The target was a CobQ/CobB/MinD/ParA nucleotide binding domain-containing protein from Campylobacterales.

Target sequence: MIISVINKKGGVGKTPISFSLAKDLGYYLQSNDNSVIESIYPDMAKISSNPEIIENCVYDFGGFVSSGVLPILKASAAILIPTSNDYNSILRTVETIEEIQPLNENLFIVVTKTEKESDFETVKSAINQHFDNLEFFELRLSKAFKNTIETGLSLTELYHETPLSKSAYKTVYRQYKTILDLFKGE

Starting binder sequence: MTSEQRQARFYRKIAGRKLRKFERYARSLERSGDRSPASLAKEERLEGSALRHVEQYLRARRAAR

Backbone model:
């Protein structure tokens, strides 16, 4: 399978999600953005301004800068669009959906960095004013996202690292596993 | 399991989600008696999406043979 993770807006948790999915699926990881993935996922990650279509790959896109991005989005089995609960992030997410939805209908909105019970529904309601029939997931605010990048461990590996980690990351891991299980066999 | 088989299973899951969303909305309109043009247009969009996802699954299933 080919899986893309994209948003024009930085700081929405795109790279921790793409890295964790790639590592937990045993997939390659390609990005046209930020260089940290080659360090933390050696031999399996590549940064290129002109990424290649390959099977069993996660793509981490910061936007539609090159023509190579659109063919990959069209070929993707799923496109994950991380967004956070702020006005600018929601606006960029709407713009991203408008550009991609004509190419591929398999869009999954991942509402990241949630803190209050209402945060998820607030973002979902705002986006649903512009679209119907979108799929939504939640990932709560957690240090796990920073720690994945700092340690080179996926969200799954972090959760299982120690008994304290299981306690600290219980909720965000359960939420992430719901996303991961879309792509794993039963 | 092959990559093609895994992809077909993924599309089966998504088609199922779209079918259930359509069926729930259609049932809600039947219960409320809502036959407004806007509600019927949304029902038609949800049905169209569900049928396209079923077709996507069937294509992927044939490719995984």

All structures and binding effects described here came from computational prediction, not from experiments.

## Trial 1: positions 6, 10, 13 and 52

Four binder substitutions, arginine 6 to lysine, phenylalanine 10 to alanine, lysine 13 to arginine and arginine 52 to glutamine, gave a large predicted loss. The complex could not be modelled reliably, and the starting design remained the parent.

In the binder's first helix, Phe10 had rested against a hydrophobic patch of target Met1, Ala77, Ala78, Phe108, Leu182 and Phe183. Arg6 had touched Met1, and Lys13 had hydrogen-bonded to the backbone of target Asp181 and Lys184. On the second helix, Arg52 had formed a salt bridge with target Glu105. Alanine was probably too small to cover the patch, though no substitution was tested separately.

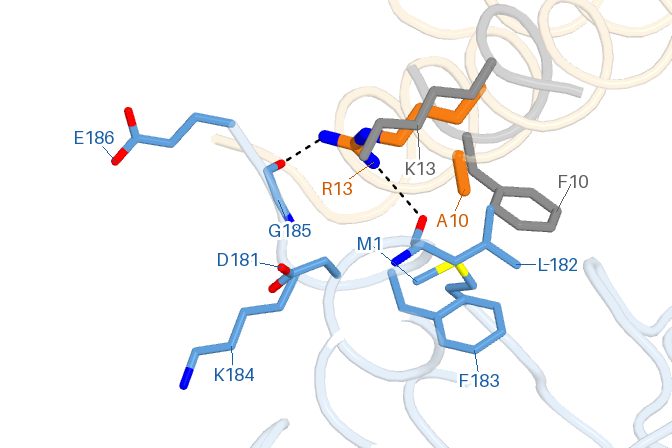
Phenylalanine 10 to alanine and lysine 13 to arginine near target Met1, Asp181, Leu182 and Phe183, with old side chains gray, new ones orange and target residues blue. Dashes in these pictures mark polar contacts in a single prediction; a bond that most other predictions lack is treated as absent in the text.

## Trial 2: position 11

Changing tyrosine 11 to phenylalanine left computed binding about level, so the parent stayed. Either ring lay against target Ala77, suggesting that the hydroxyl added little. Elsewhere, binder Arg17 gained packing with target Glu135, while binder Lys18 lost a hydrogen bond to target Asn133.

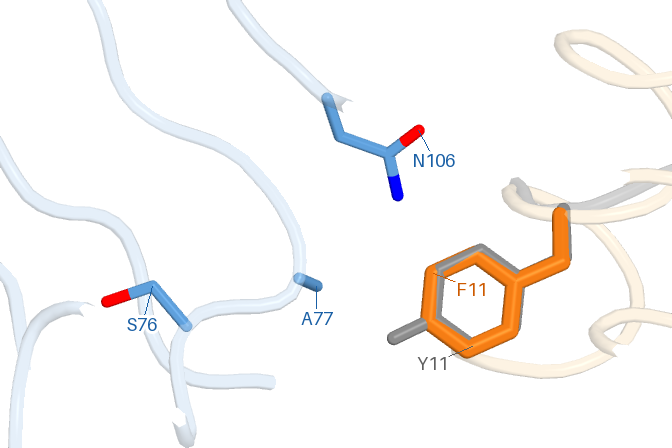
Tyrosine 11 to phenylalanine beside target Ser76, Ala77 and Asn106.

## Trial 3: position 14

Isoleucine 14 to valine made no real difference to the prediction and was not kept. Ile14, in the first helix, had leaned on target Phe108, whereas the shorter valine only grazed Phe108 and Asn106. A new hydrogen bond from binder Lys21 to the backbone of target Leu134 may have helped offset the looser fit.

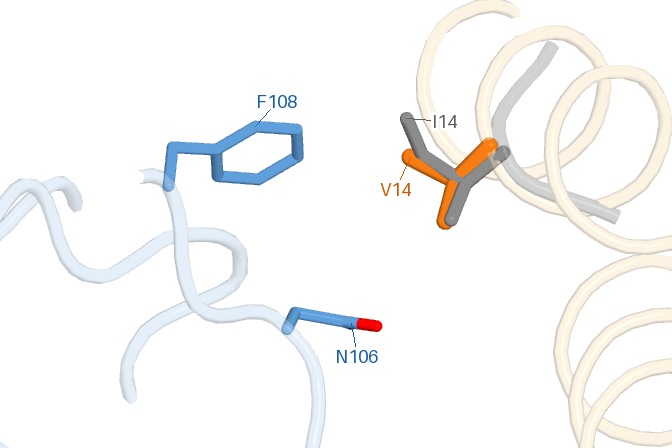
Isoleucine 14 to valine near target Asn106 and Phe108.

## Trial 4: position 9

With arginine 9 changed to glutamate, predicted binding held steady, and the parent was retained. Arg9 had only brushed target Glu186, and Glu9 made no lasting contact. So marginal a contact probably explained why reversing the charge was tolerated.

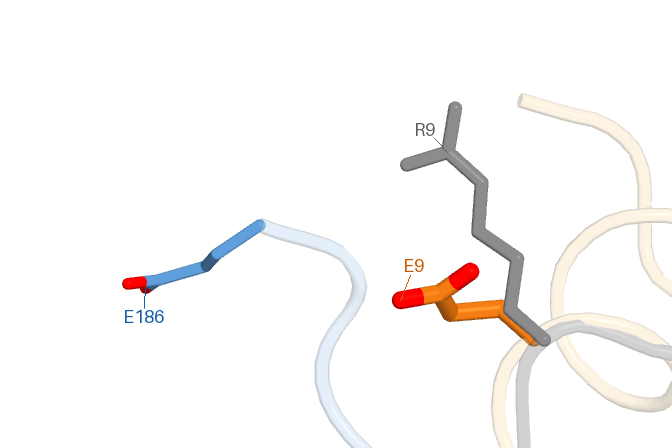
Arginine 9 to glutamate near target Glu186.

## Trial 5: positions 11, 17 and 18

Tyrosine 11 to serine, arginine 17 to leucine and lysine 18 to tyrosine together sent computed binding sharply down. No dependable complex emerged, and the parent stood.

Binder Arg17 and Lys18 had both formed salt bridges with Glu135 on a target strand, and Lys18 had also hydrogen-bonded to Asn133. The replacements removed both positive charges facing that carboxylate, while serine removed the ring beside target Ala77. Either loss could have contributed.

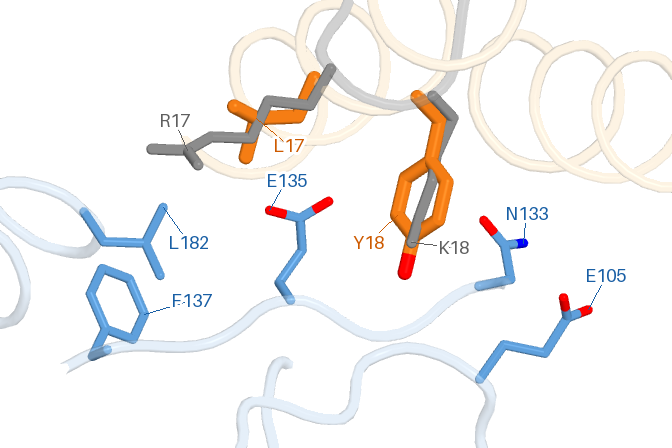
Lysine 18 to tyrosine and arginine 17 to leucine near target Asn133, Glu135 and Phe137.

## Trial 6: positions 3, 13, 14 and 52

The design carrying serine 3 to glutamate, lysine 13 to leucine, isoleucine 14 to asparagine and arginine 52 to tyrosine came out far behind in the prediction. Its placement on the target was uncertain, and it was dropped.

Binder Ser3 had hydrogen-bonded to target Glu55, Asn56 and the Met1 backbone, so a glutamate there may have been repelled by Glu55. The other substitutions removed Lys13's hydrogen-bonding amine, put a polar group by target Phe108 and took away the charge paired with target Glu105.

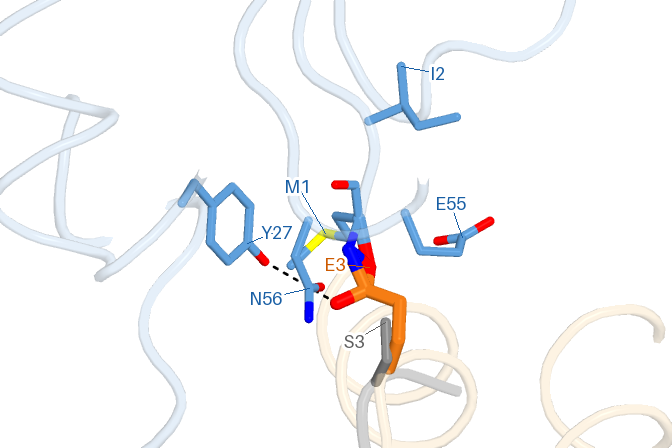
Serine 3 to glutamate near target Met1, Glu55 and Asn56.

## Trial 7: positions 6, 11 and 21

Arginine 6 to alanine, tyrosine 11 to phenylalanine and lysine 21 to arginine produced a predicted gain, and this design became the parent.

Binder Lys21 had simply rested against Asn133 in a target loop. Arg21 added hydrogen bonds to that side chain and to the backbone of Asn133 and Leu134, as suits a guanidinium group with its several donors. Ala6 kept only faint contact with target Met1, and Phe11, neutral alone in trial 2, stayed against Ala77. Arg21 was a plausible source of the gain but was not isolated.

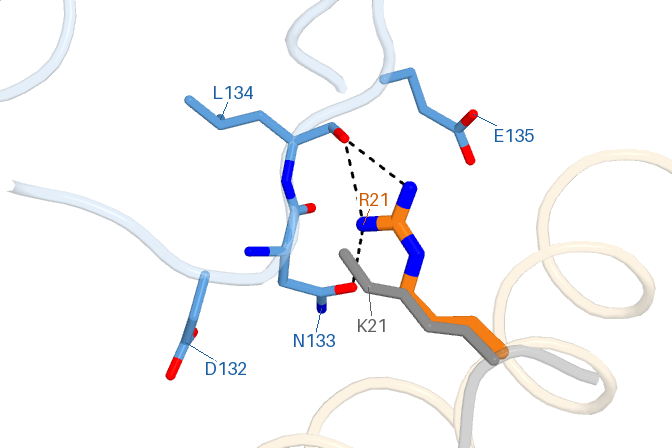
Lysine 21 to arginine beside target Asp132, Asn133, Leu134 and Glu135.

## Trial 8: positions 3, 6, 7 and 11

After serine 3 to proline, alanine 6 to threonine, glutamine 7 to proline and phenylalanine 11 to tyrosine, the binder was predicted to bind much more weakly. None was carried forward.

Pro3 lost all of serine's hydrogen bonds to the target. Thr6 settled against target Met1 and Ala77, but Pro7 and Tyr11 lost the firm contact their predecessors had made with Ala77. Proline lacks a backbone amide hydrogen, so the prolines may also have distorted the start of the first helix.

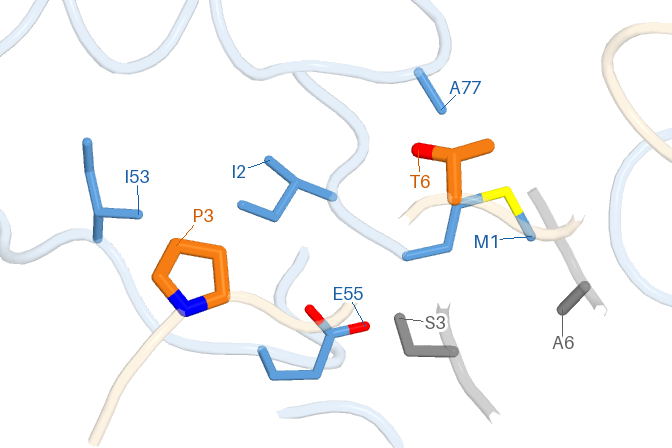
Serine 3 to proline and alanine 6 to threonine near target Met1, Glu55 and Ala77, with the old binder overlaid on the new pose.

## Trial 9: positions 11, 13 and 52

A large predicted loss followed phenylalanine 11 to methionine, lysine 13 to tyrosine and arginine 52 to histidine. The model found no convincing placement, and the parent was unchanged.

Binder Phe11 had contacted target Ala77, Lys13 the backbone of Asp181 and Leu182, and Arg52 the carboxylate of Glu105. Tyrosine and the shorter, mostly uncharged histidine were probably poor stand-ins for long, positive side chains.

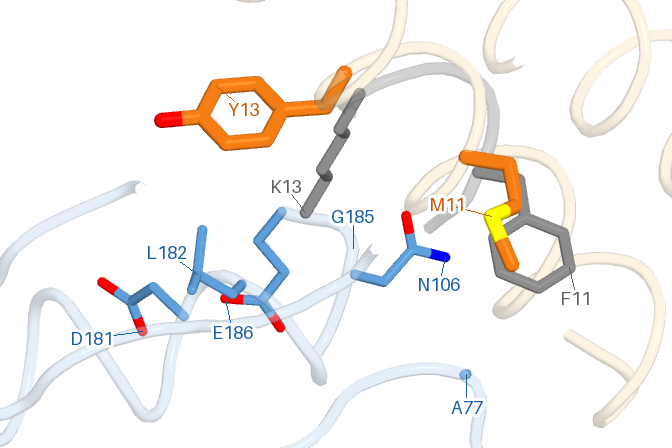
Lysine 13 to tyrosine and phenylalanine 11 to methionine near target Ala77, Asp181 and Leu182.

## Trial 10: position 54

Computed binding went up with valine 54 to glutamine, making this the new parent. Neither side chain, on the binder's second helix, made steady contact with the target, so contacts did not explain the gain. Glutamine favors helices more than valine does and may have steadied the fold.

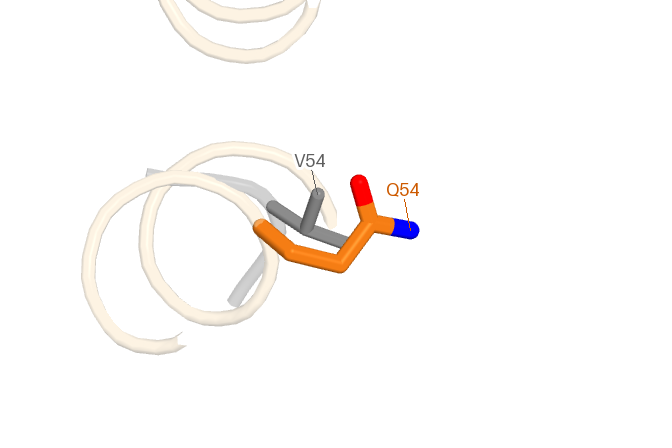
Valine 54 to glutamine, with no target residue near enough to be drawn.

## Trial 11: positions 10, 27, 54 and 61

Phenylalanine 10 to leucine, arginine 27 to alanine, glutamine 54 to arginine and arginine 61 to glutamate came out ahead in the prediction. All four entered the parent.

Only position 10 lay against the target. Leu10 kept Met1, Ala77, Leu182 and Phe183 but gave up Ala78 and Phe108. Meanwhile, binder Lys13 gained a hydrogen bond to the backbone of target Gly185, and binder Ile14 and Arg17 gained packing with Asn106 and Glu135, respectively. The smaller leucine may have let the helix sit better, although the other substitutions could have acted through the fold.

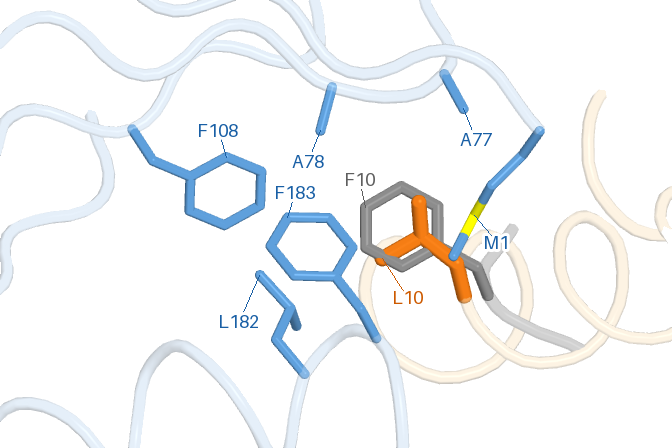
Phenylalanine 10 to leucine among target Met1, Ala77, Ala78, Phe108, Leu182 and Phe183.

## Trial 12: positions 25, 42 and 48

Tyrosine 25 to phenylalanine, lysine 42 to arginine and glycine 48 to alanine left the prediction essentially unchanged and were not adopted. On the binder's second helix, Arg42 touched target Asp132 as lysine had, without forming a salt bridge. Positions 25 and 48 had no stable target contact before or after.

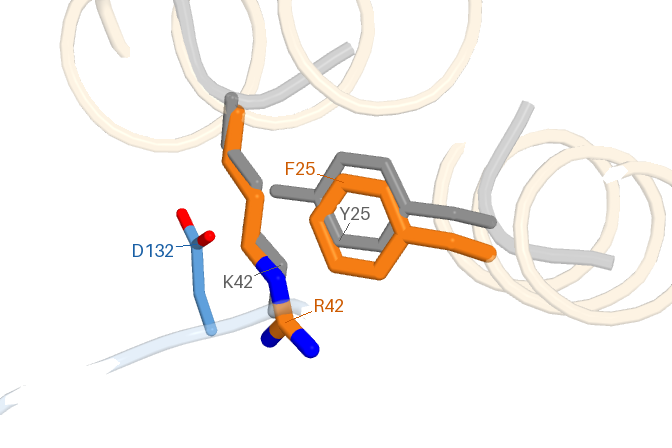
Lysine 42 to arginine and tyrosine 25 to phenylalanine, with target Asp132.

## Trial 13: positions 7, 18 and 52

Combining glutamine 7 to tyrosine, lysine 18 to tyrosine and arginine 52 to isoleucine lowered computed binding greatly, so the parent stayed.

Binder Tyr7 kept contact with target Ala77 and also reached Met1, Ile2 and Glu55, while binder Ser3 lost its hydrogen bonds to Met1 and Asn56. Tyr18 and Ile52 still touched target Glu135 and Glu105, respectively, but both salt bridges were gone, as was the hydrogen bond from position 18 to the Asn133 backbone. Packing apparently could not replace these polar interactions.

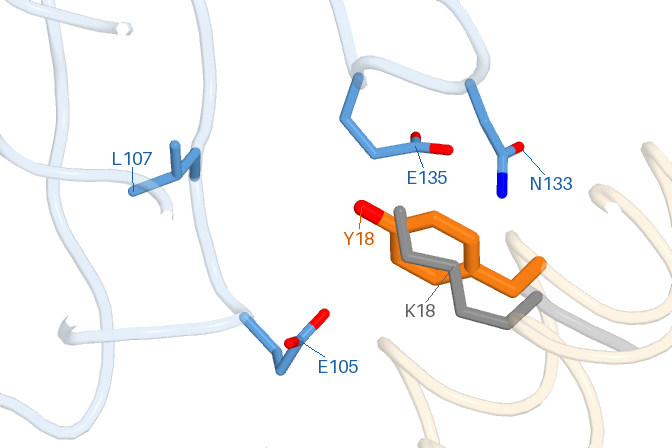
Lysine 18 to tyrosine near target Glu105, Asn133 and Glu135.

## Trial 14: positions 6, 11, 21 and 53

Alanine 6 to methionine, phenylalanine 11 to leucine, arginine 21 to lysine and histidine 53 to phenylalanine led to a steep predicted loss and were set aside.

Binder Met6 met target Met1 more fully, but Leu11 lost Ala77. Lys21 lacked arginine's hydrogen bonds to target Asn133 and Leu134 and its salt bridge with Glu135. Phe53, on the second helix, could not make histidine's hydrogen bond to target Asn106. Binder Ser3 and Lys13 also lost hydrogen bonds, so the damage was probably shared among several sites.

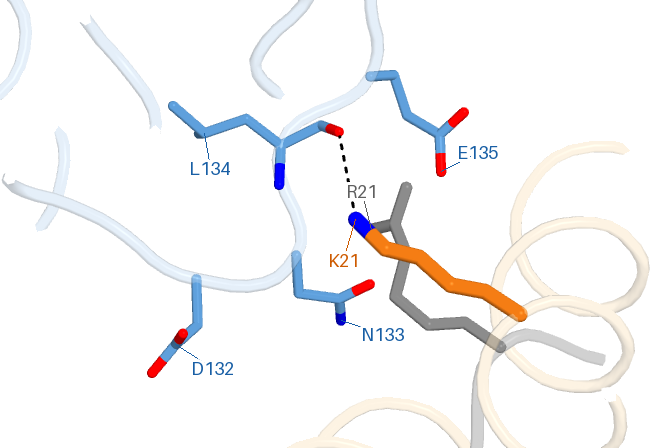
Arginine 21 to lysine beside target Asn133, Leu134 and Glu135.

## Trial 15: position 17

Arginine 17 to lysine was predicted to bind about as tightly as the parent, which was kept. Lys17 still touched target Glu135 but formed no salt bridge, and binder Arg21 lost its hydrogen bond to the Asn133 backbone. Binder Lys18 and Arg21 still paired with Glu135, perhaps making the bridge from position 17 dispensable.

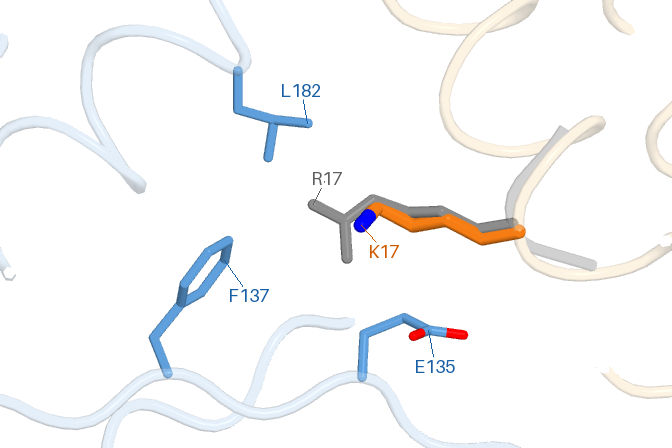
Arginine 17 to lysine near target Glu135, Phe137 and Leu182.

## What the predictions favor

The best design came from trial 11 and was predicted to bind much more tightly than the starting binder, with a confidently modelled interface. It carried Ala6, Leu10, Phe11, Arg21, Ala27, Arg54 and Glu61.

Final binder sequence: MTSEQAQARLFRKIAGRKLRRFERYAASLERSGDRSPASLAKEERLEGSALRHREQYLRAERAAR

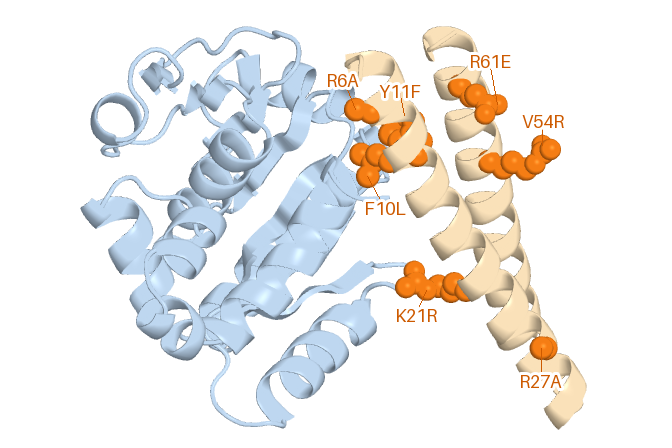
The whole final complex, with the target pale blue, the binder pale orange and side chains differing from the start as orange spheres.

On the binder's first helix, the predictions favor a sizeable hydrophobic residue at position 10 against target Met1, Ala77, Leu182 and Phe183, with leucine sufficient. An aromatic ring suits position 11 beside Ala77, and isoleucine or valine suits position 14 by Phe108.

Around this patch, they favor polar and positive side chains. Binder Ser3 reaches target Glu55 and Asn56, and Lys13 reaches the backbone around Leu182. Arginine or lysine at 17, Lys18 and Arg21 face target Asn133 and Glu135. On the second helix, binder Arg45 and Arg52 pair with target Asp132 and Glu105, Ser49 hydrogen-bonds to Asn133, and His53 and Gln56 to Asn106. Away from the interface, position 54 favors glutamine over valine, and the best design has arginine there.

The predictions argue against alanine at 10, prolines early in the first helix, and uncharged replacements at 13, 18 or 52. Each appeared only alongside other substitutions, so its individual cost remains uncertain.